Tuning a minibinder against citrate lyase acyl carrier protein

The starting design was a helical minibinder of 84 residues that rested its opening loop and first two helices against strands and loops of citrate lyase acyl carrier protein from Nitrobacter. All structures and binding effects here were predicted rather than measured, so experiments might show something different.

Target sequence: MSSWTLGARKPLQGDGLEIDITIDGGDPLTLDTLEAETLEAGLGKALAGIDNASGRISCVNAATQIIVAVDKVTVASLRYEKAERLRGHLKELLAGKGTEFSDSGAVEDQPHTSVP

Starting binder: SRKTFLEGIEDQNRAYVREYREAVRAGASKAELRMFLRGGKIFRRFLRRYVKYAGLSPEDVRKTKALIRILDEIIAEIERRLRA

Predicted starting complex, target first:
């Protein structure tokens, strides 16, 4: 079972966000705003049983779990409930409602106090 | 260690089979069986498209076809149980 963290950064210049995804404490995988929107939409489609792949991102409904791959590397294998939570937190980050989330059952940081 | 996309799919195929078998041993309801059936069919449809359109190596084609055969067997078994 994978754990994940999700953080958002505003670049020094510009209005966009960069979204960092860390799986099992590995190196962050950085998505720009468009890629994060693609991931959010792909998770929604996969949860509805609709095949999808767009750019670097694939989300696969693999029966009891959703597989997320980026650049042909599996980055997460999530129970439906965790996939829904990841999708929901992506929506919050994209709407500017927080900067950090996790789903390991152990980390409970307040979003705007966790930005380094 | 990093897990390739196909490795993740293979791991989930094994997990799906294990979860299905555990549910049957626990006396799965028809509703649970329909859930496994729906999920299995969705996963099999993805794999059928993947083997056709993803430009896989011959080895990865063979691996993907083996996964499809496993799902075919499970789906057929679930369909028989739902008719019983």
């Amino acid at each position: 079972m994978s754990s994940w963290t999700l953080g958002a950064r505003k670049p020094l210049q510009g209005d966009g966000l960069e979204i960092d995804i860390t799986i099992d404490g590995g190196d962050p995988l950085t998505l720009d705003t468009l890629e994060a929107e693609t991931l959010e939409a792909g998770l929604g489609k996969a949860l509805a049983g609709i095949d999808n792949a767009s750019g670097r991102i694939s989300c696969v409904n693999a029966a009891t779990q959703i597989i997320v791959a980026v650049d042909k590397v599996t980055v997460a294998s999530l129970r439906y409930e965790k996939a829904e939570r990841l999708r929901g937190h992506l929506k919050e980050l994209l709407a500017g409602k927080g900067t950090e989330f996790s789903d390991s059952g152990a980390v409970e940081d307040q979003p705007h106090t966790s930005v380094p | 260690s990093r897990k390739t996309f196909l490795e993740g799919i293979e791991d989930q195929n094994r997990a799906y089979v294990r979860e299905y078998r555990e549910a049957v041993r626990a006396g799965a309801s028809k509703a649970e069986l329909r859930m496994f059936l729906r999920g299995g069919k969705i996963f099999r449809r993805f794999l059928r498209r993947y083997v056709k359109y993803a430009g896989l190596s011959p080895e990865d084609v063979r691996k993907t076809k083996a996964l499809i055969r496993i799902l075919d067997e499970i789906i057929a078994e679930i369909e028989r149980r739902l008719r019983a």

At the binder's tip, R2 lay against target V73, while the backbones of K3, T4 and F5 hydrogen-bonded to target T74 or K72. Along helix 1, F5, I9, Q12 and Y16 covered a largely nonpolar surface including target V60, A62, A63, I67 and A69, and E19 formed a salt bridge with target R79. From helix 2, F36, I42, F43 and F46 met the target stretch from V60 to T64. Binder R45 bonded to the backbone of target G49, and binder R49 paired with target D51.

Each variant was compared with the baseline, meaning the best design up to that point. All changes were in the binder.

The first variant, T4→I + R45→H, was predicted to destabilize the complex greatly. It could not be placed reliably on the target, so its contacts were unknown. Isoleucine removed a hydroxyl from the opening loop, and the shorter histidine may have been unable to reach target G49, but either change could have been responsible.

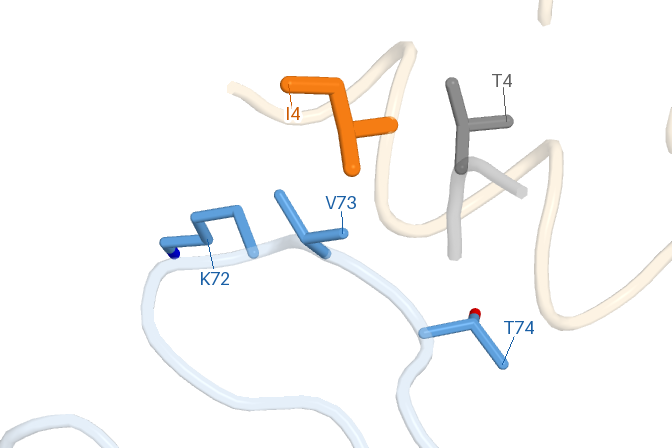
T4→I near target K72, V73 and T74, with the old side chain in gray, the new one in orange and target residues in blue. These views use one predicted model apiece and draw its polar contacts as dashes; the text counts only contacts that most of the models share.

With F5→L + A15→E, computed binding went up. Leucine gave up the ring's contacts with target S58 and V60 but kept those with A69 and K72, including the backbone bond. Farther along helix 1, E15 formed a salt bridge with target R79 where alanine had had no steady partner. The pair apparently outweighed some costs: binder R18 came near the like-charged R79, and hydrogen bonds from Q12 to target A62 and T64, and from E19 to T64, disappeared. Both changes entered the baseline.

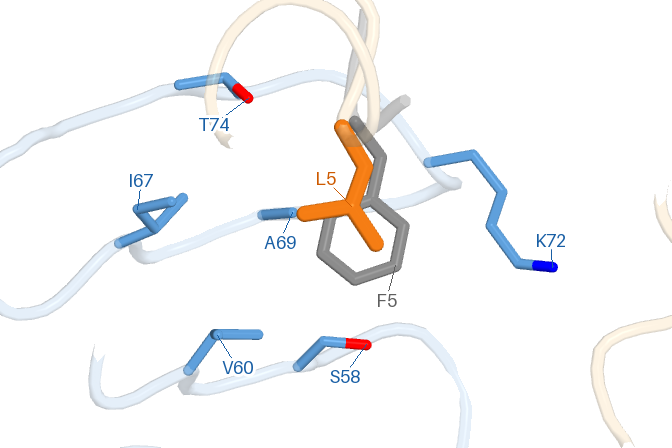
F5→L among target S58, V60, I67, A69, K72 and T74.

Y16→F + T64→V left the modelled interaction about as strong as before, and neither change was kept. F16 still lay on target A63 and also touched target T64, suggesting that the ring mattered more than its hydroxyl. The binder's own position 64, in helix 3, had no steady target contact in either form.

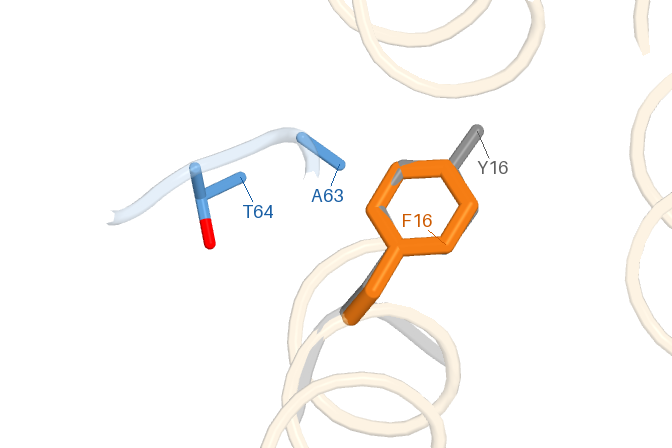
Y16→F beside target A63 and T64.

R2→I + Q12→S made little difference to computed binding, so the baseline stood. Isoleucine only grazed target V73. Serine kept the hydrogen bond to target Q65 and the contact with I67, but no longer lay against A62. Neither long original side chain seemed essential.

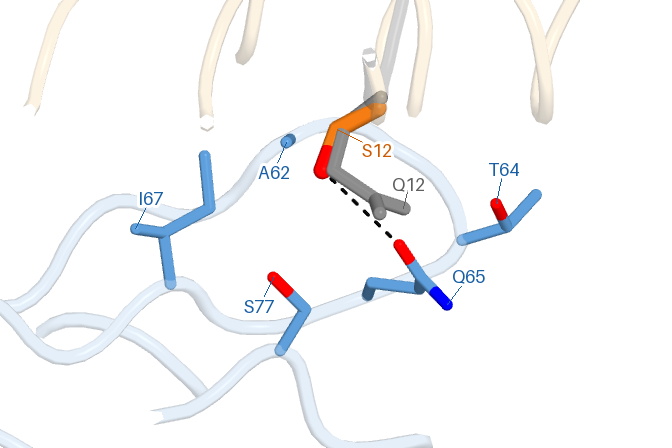
Q12→S with target A62, T64, Q65, I67 and S77.

The variant L5→G + E32→D was a much poorer predicted binder. No dependable bound arrangement emerged. Since E32 in helix 2 had lacked a steady target partner, the likelier cause was glycine, which removed the side chain covering target A69 and K72 and tends to loosen helices.

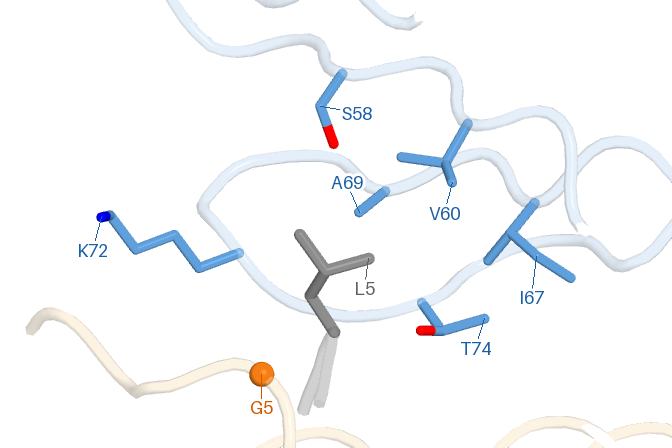
L5→G near target V60, A69 and K72.

Computed binding went down with E32→S + F43→L. Position 32 stayed out of steady contact, L43 met target A62 and A63 as phenylalanine had, and binder Q12 even gained a hydrogen bond to target S77. The contacts did not explain the decline, though leucine may have covered the two alanines less fully than a broad ring.

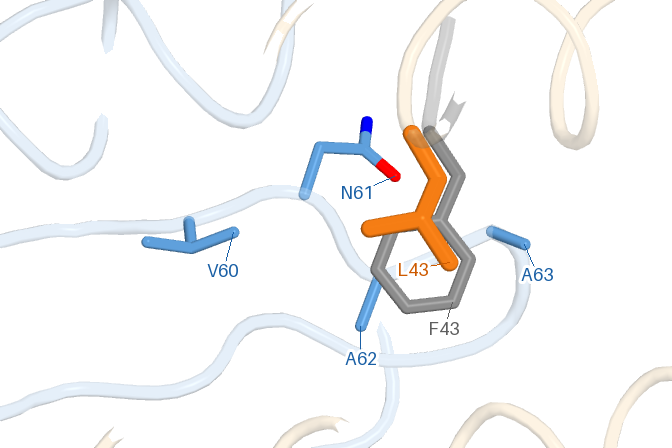
F43→L beside target V60, N61, A62 and A63.

I9→L + R49→D weakened the modelled interaction. In helix 1, residue 9 shifted from target I67 to V60, and Q12 regained its bonds to target A62 and T64. In helix 2, however, the salt bridge to target D51 gave way to two neighboring negative charges, a plausible source of the loss.

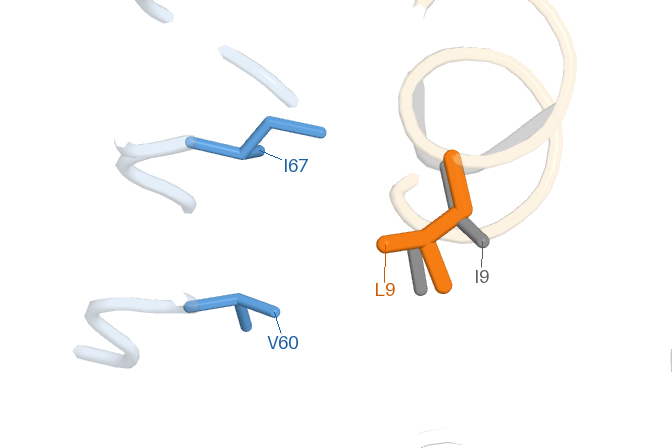
I9→L with target V60 and I67.

For L5→M + R45→D, computed binding fell sharply, and the binder's placement became uncertain. Methionine remained nonpolar, though more flexible than the leucine at target A69 and K72. Aspartate could not donate arginine's hydrogen bond to the backbone of target G49 and might have been repelled by target D51, making it the stronger suspect.

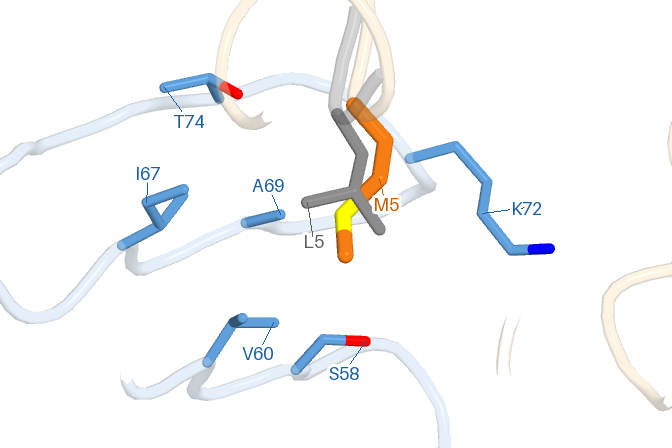
L5→M laid onto the earlier design's pose, near target A69 and K72.

E32→Y + F46→K was predicted to destabilize the complex severely. There was no trustworthy pose to inspect, but F46 in helix 2 had rested against target D51 and V60. Although lysine might in principle pair with the aspartate, it probably made a poor replacement for a ring covering valine.

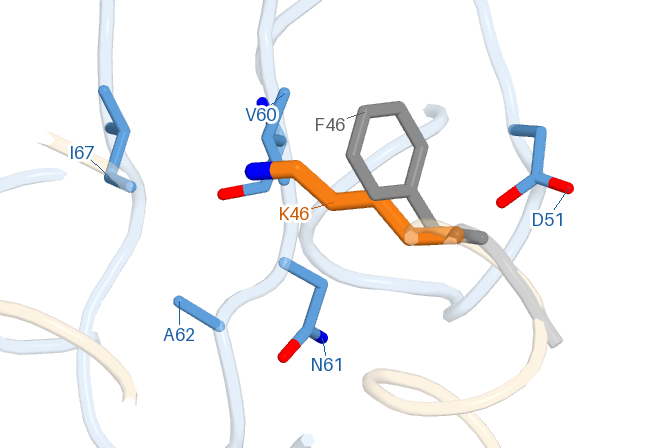
F46→K laid onto the earlier design's pose, near target D51, V60 and N61.

The modelled interaction also became far weaker with F43→K + F46→Y, and no clear binding position was found. Lysine put a charge where a ring had covered target A62 and A63, while tyrosine added a hydroxyl to the ring beside target V60. Burying polar groups without partners is costly, which could have applied to either change.

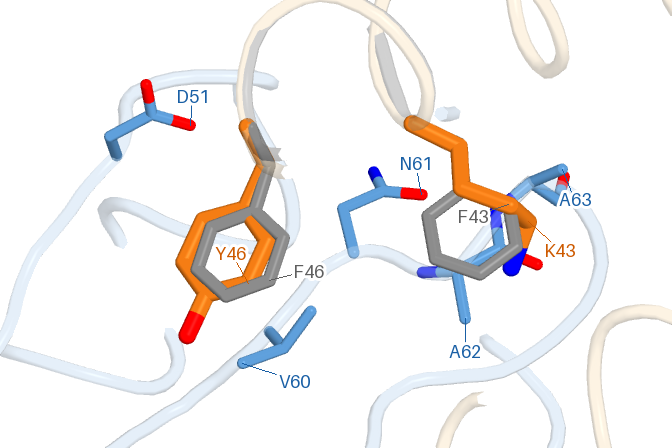
F43→K and F46→Y laid onto the earlier design's pose, with target D51 and V60 through A63.

E19→A + R45→M gave a much poorer predicted binder. Alanine in helix 1 lost both the salt bridge to target R79 and the contact with target T64. Methionine merely brushed target G49 and D51, without arginine's hydrogen bond, and binder Q12 lost its bond to target Q65. With polar links gone from both helices, the cost could not be assigned to one change.

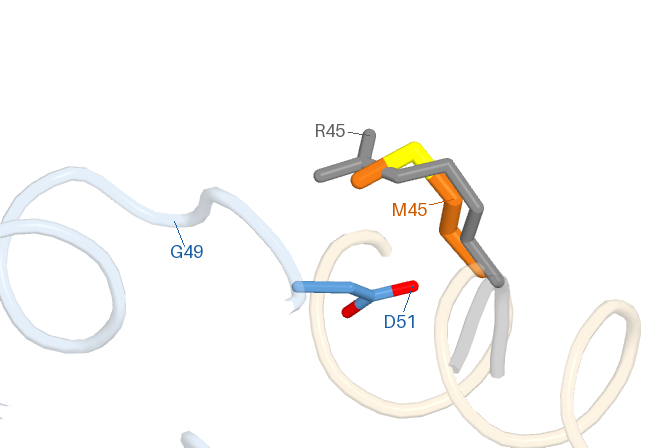
R45→M beside target G49 and D51.

With K3→R + E19→V, computed binding dropped steeply. R3 preserved the loop's bond to target T74, as might be expected for a link between backbones. V19 made no steady contact, and the bond from binder Q12 to target Q65 vanished again. Together with the previous variant, this suggested that E19's pairing with target R79 mattered.

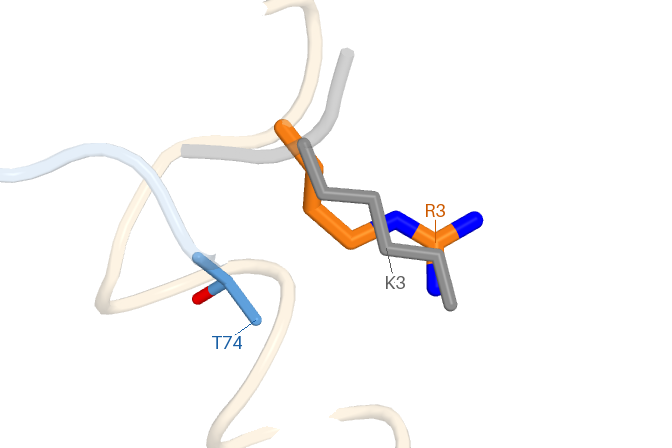
K3→R next to target T74.

F43→P + R45→L made the modelled interaction much weaker and left the bound geometry unresolved. Proline removed the ring over target A62 and A63 and probably distorted helix 2, since it cannot donate a backbone hydrogen bond. Leucine, for its part, had no side-chain donor to offer target G49.

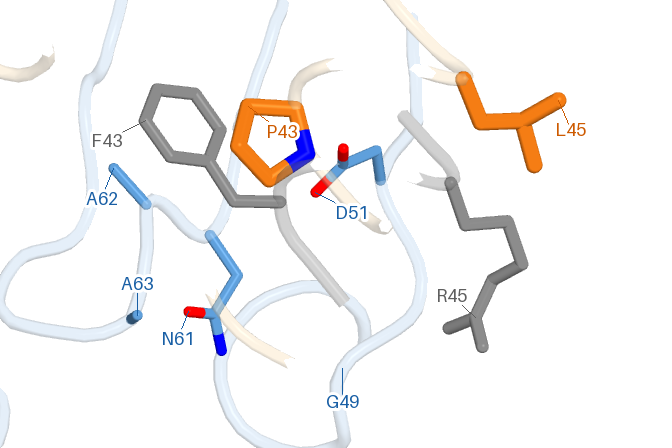
F43→P and R45→L with target G49, D51, N61, A62 and A63.

T4→V + M35→Q was a poorer predicted binder. Valine resembles threonine in shape, yet it only skimmed target K72, V73 and T74, and its backbone bond to T74 was lost, as was binder Q12's bond to target Q65. Residue 35 in helix 2 had no steady contact before or after, so a disturbed opening loop seemed the likelier explanation.

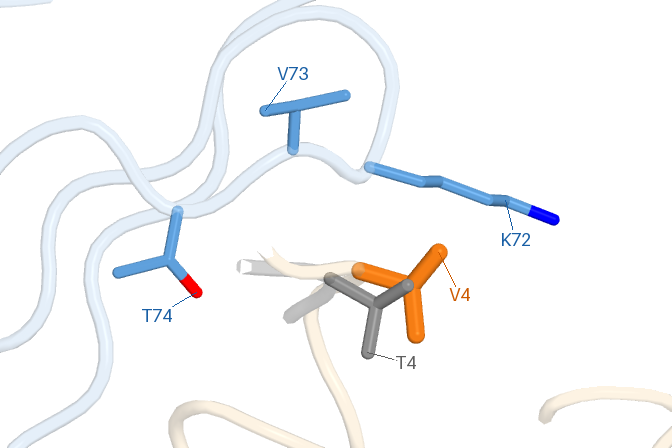
T4→V alongside target K72, V73 and T74.

A large fall in computed binding followed T4→N + I42→V. N4 retained the backbone bond to target T74, and V42 in helix 2 still sat against target G49 and N61. The contacts offered no explanation, a reminder that keeping the same partners need not mean keeping the same fit.

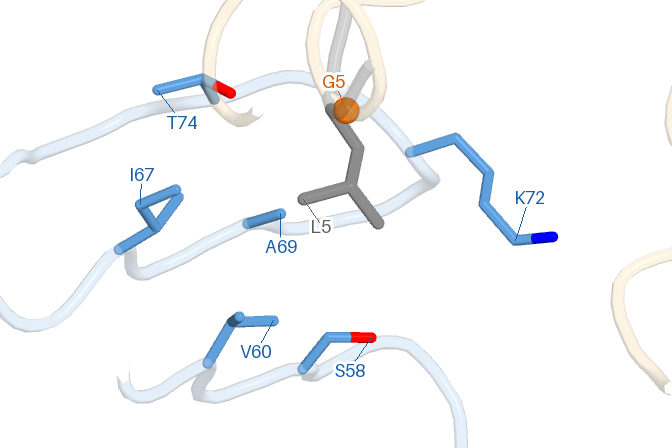
L5→G laid onto the earlier design's pose, near target V60, A69 and K72.

That sentence on partners concerned T4→N + I42→V, which was tried just after L5→G + F43→Y, itself predicted to destabilize the complex greatly. The glycine variant had no reliable pose. It again stripped away the side chain at target A69 and K72, so the effect of adding a hydroxyl near target A62 and A63 could not be separated out. Neither variant was kept.

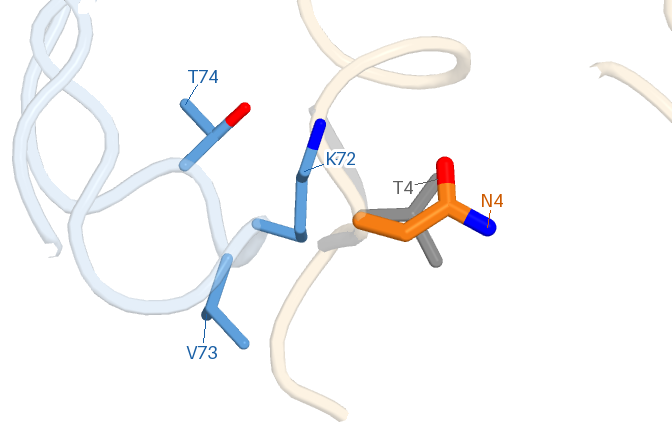
T4→N alongside target K72, V73 and T74.

Q12→G + G39→R was predicted to stabilize the complex. In helix 2, a glycine that had hardly reached target A63 became an arginine lying against both A63 and Y80. In helix 1, G12 gave up glutamine's contacts apart from a light touch on target A62. Binder I9 moved from target I67 to V60, and R18 was no longer close to target R79. Added packing and reduced repulsion may have outweighed the losses, and both changes joined the baseline.

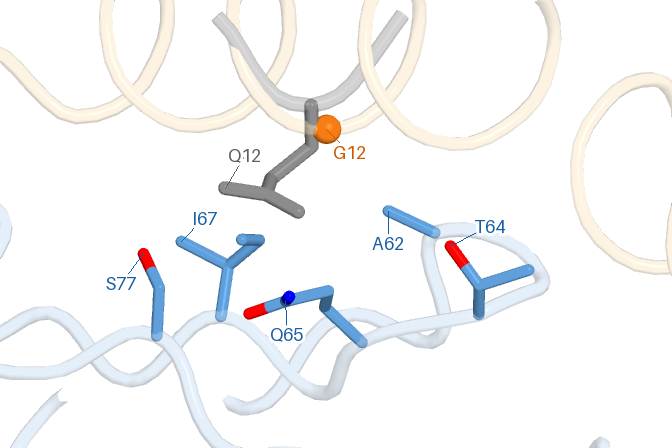
Q12→G with target A62, T64, Q65, I67 and S77.

Computed binding held about level with E15→S + R39→L, which was not carried forward. E15 by then only grazed target T64 and Q65, and serine did the same. Leucine kept the contact with target A63 but not Y80, suggesting that position 39 did not strictly need a positive charge.

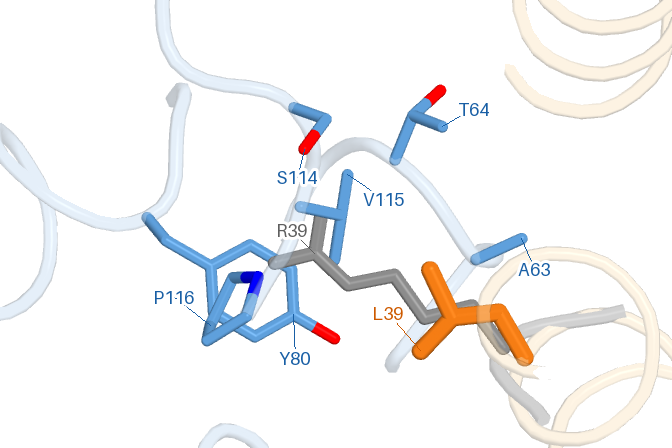
R39→L near target A63, T64, Y80 and P116.

F43→L + F46→Q greatly weakened the modelled interaction. L43 still met target A62 and A63, whereas Q46 traded the ring's contacts with target D51 and V60 for a hydrogen bond to the backbone of target N61. That bond and a new contact between binder Y16 and target T64 apparently could not make up for losing two aromatic rings.

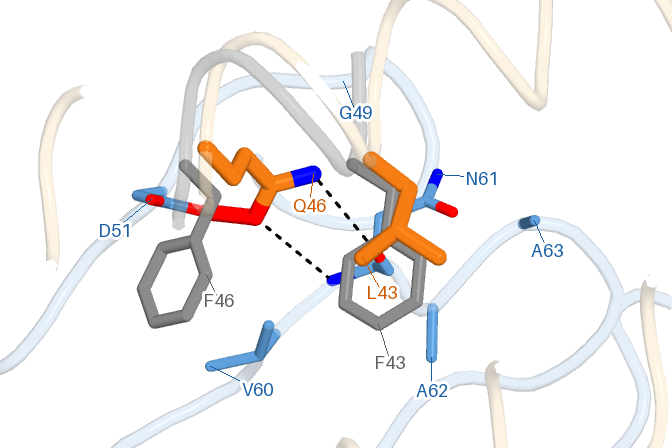
F43→L and F46→Q with target G49, D51 and V60 through A63.

The best design overall carried F5→L + Q12→G + A15→E + G39→R. It was a far better predicted binder than the start, with a confidently modelled interface that also included a hydrogen bond from binder R38 to the backbone of target P116.

Final binder: SRKTLLEGIEDGNREYVREYREAVRAGASKAELRMFLRRGKIFRRFLRRYVKYAGLSPEDVRKTKALIRILDEIIAEIERRLRA

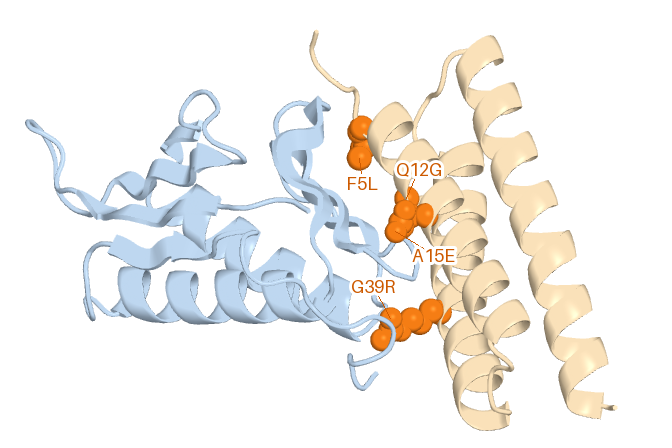
The whole final complex, with the target in pale blue, the binder in pale orange and side chains that differ from the start as orange spheres.

The predictions favored a binder that covered the target's small nonpolar residues and held on with polar links around them. In helix 2, that meant phenylalanine at 43 and 46 over target A62, A63 and V60, with I42 alongside and arginine or leucine at 39 against target A63. At the tip, they favored T4 and L5, with backbone bonds to target T74 and K72. The preferred polar links were binder E19 to target R79, binder R45 to target G49 and binder R49 to target D51. Binder positions 2, 12 and 15 were more forgiving, and 16 accepted either ring tried.

Because changes came in pairs, these preferences remained inferences. The predictions argued against glycine at binder position 5, smaller, charged or polar replacements for the rings at 43 and 46, proline within helix 2, acidic residues facing target D51, and giving up binder T4, E19 or R45.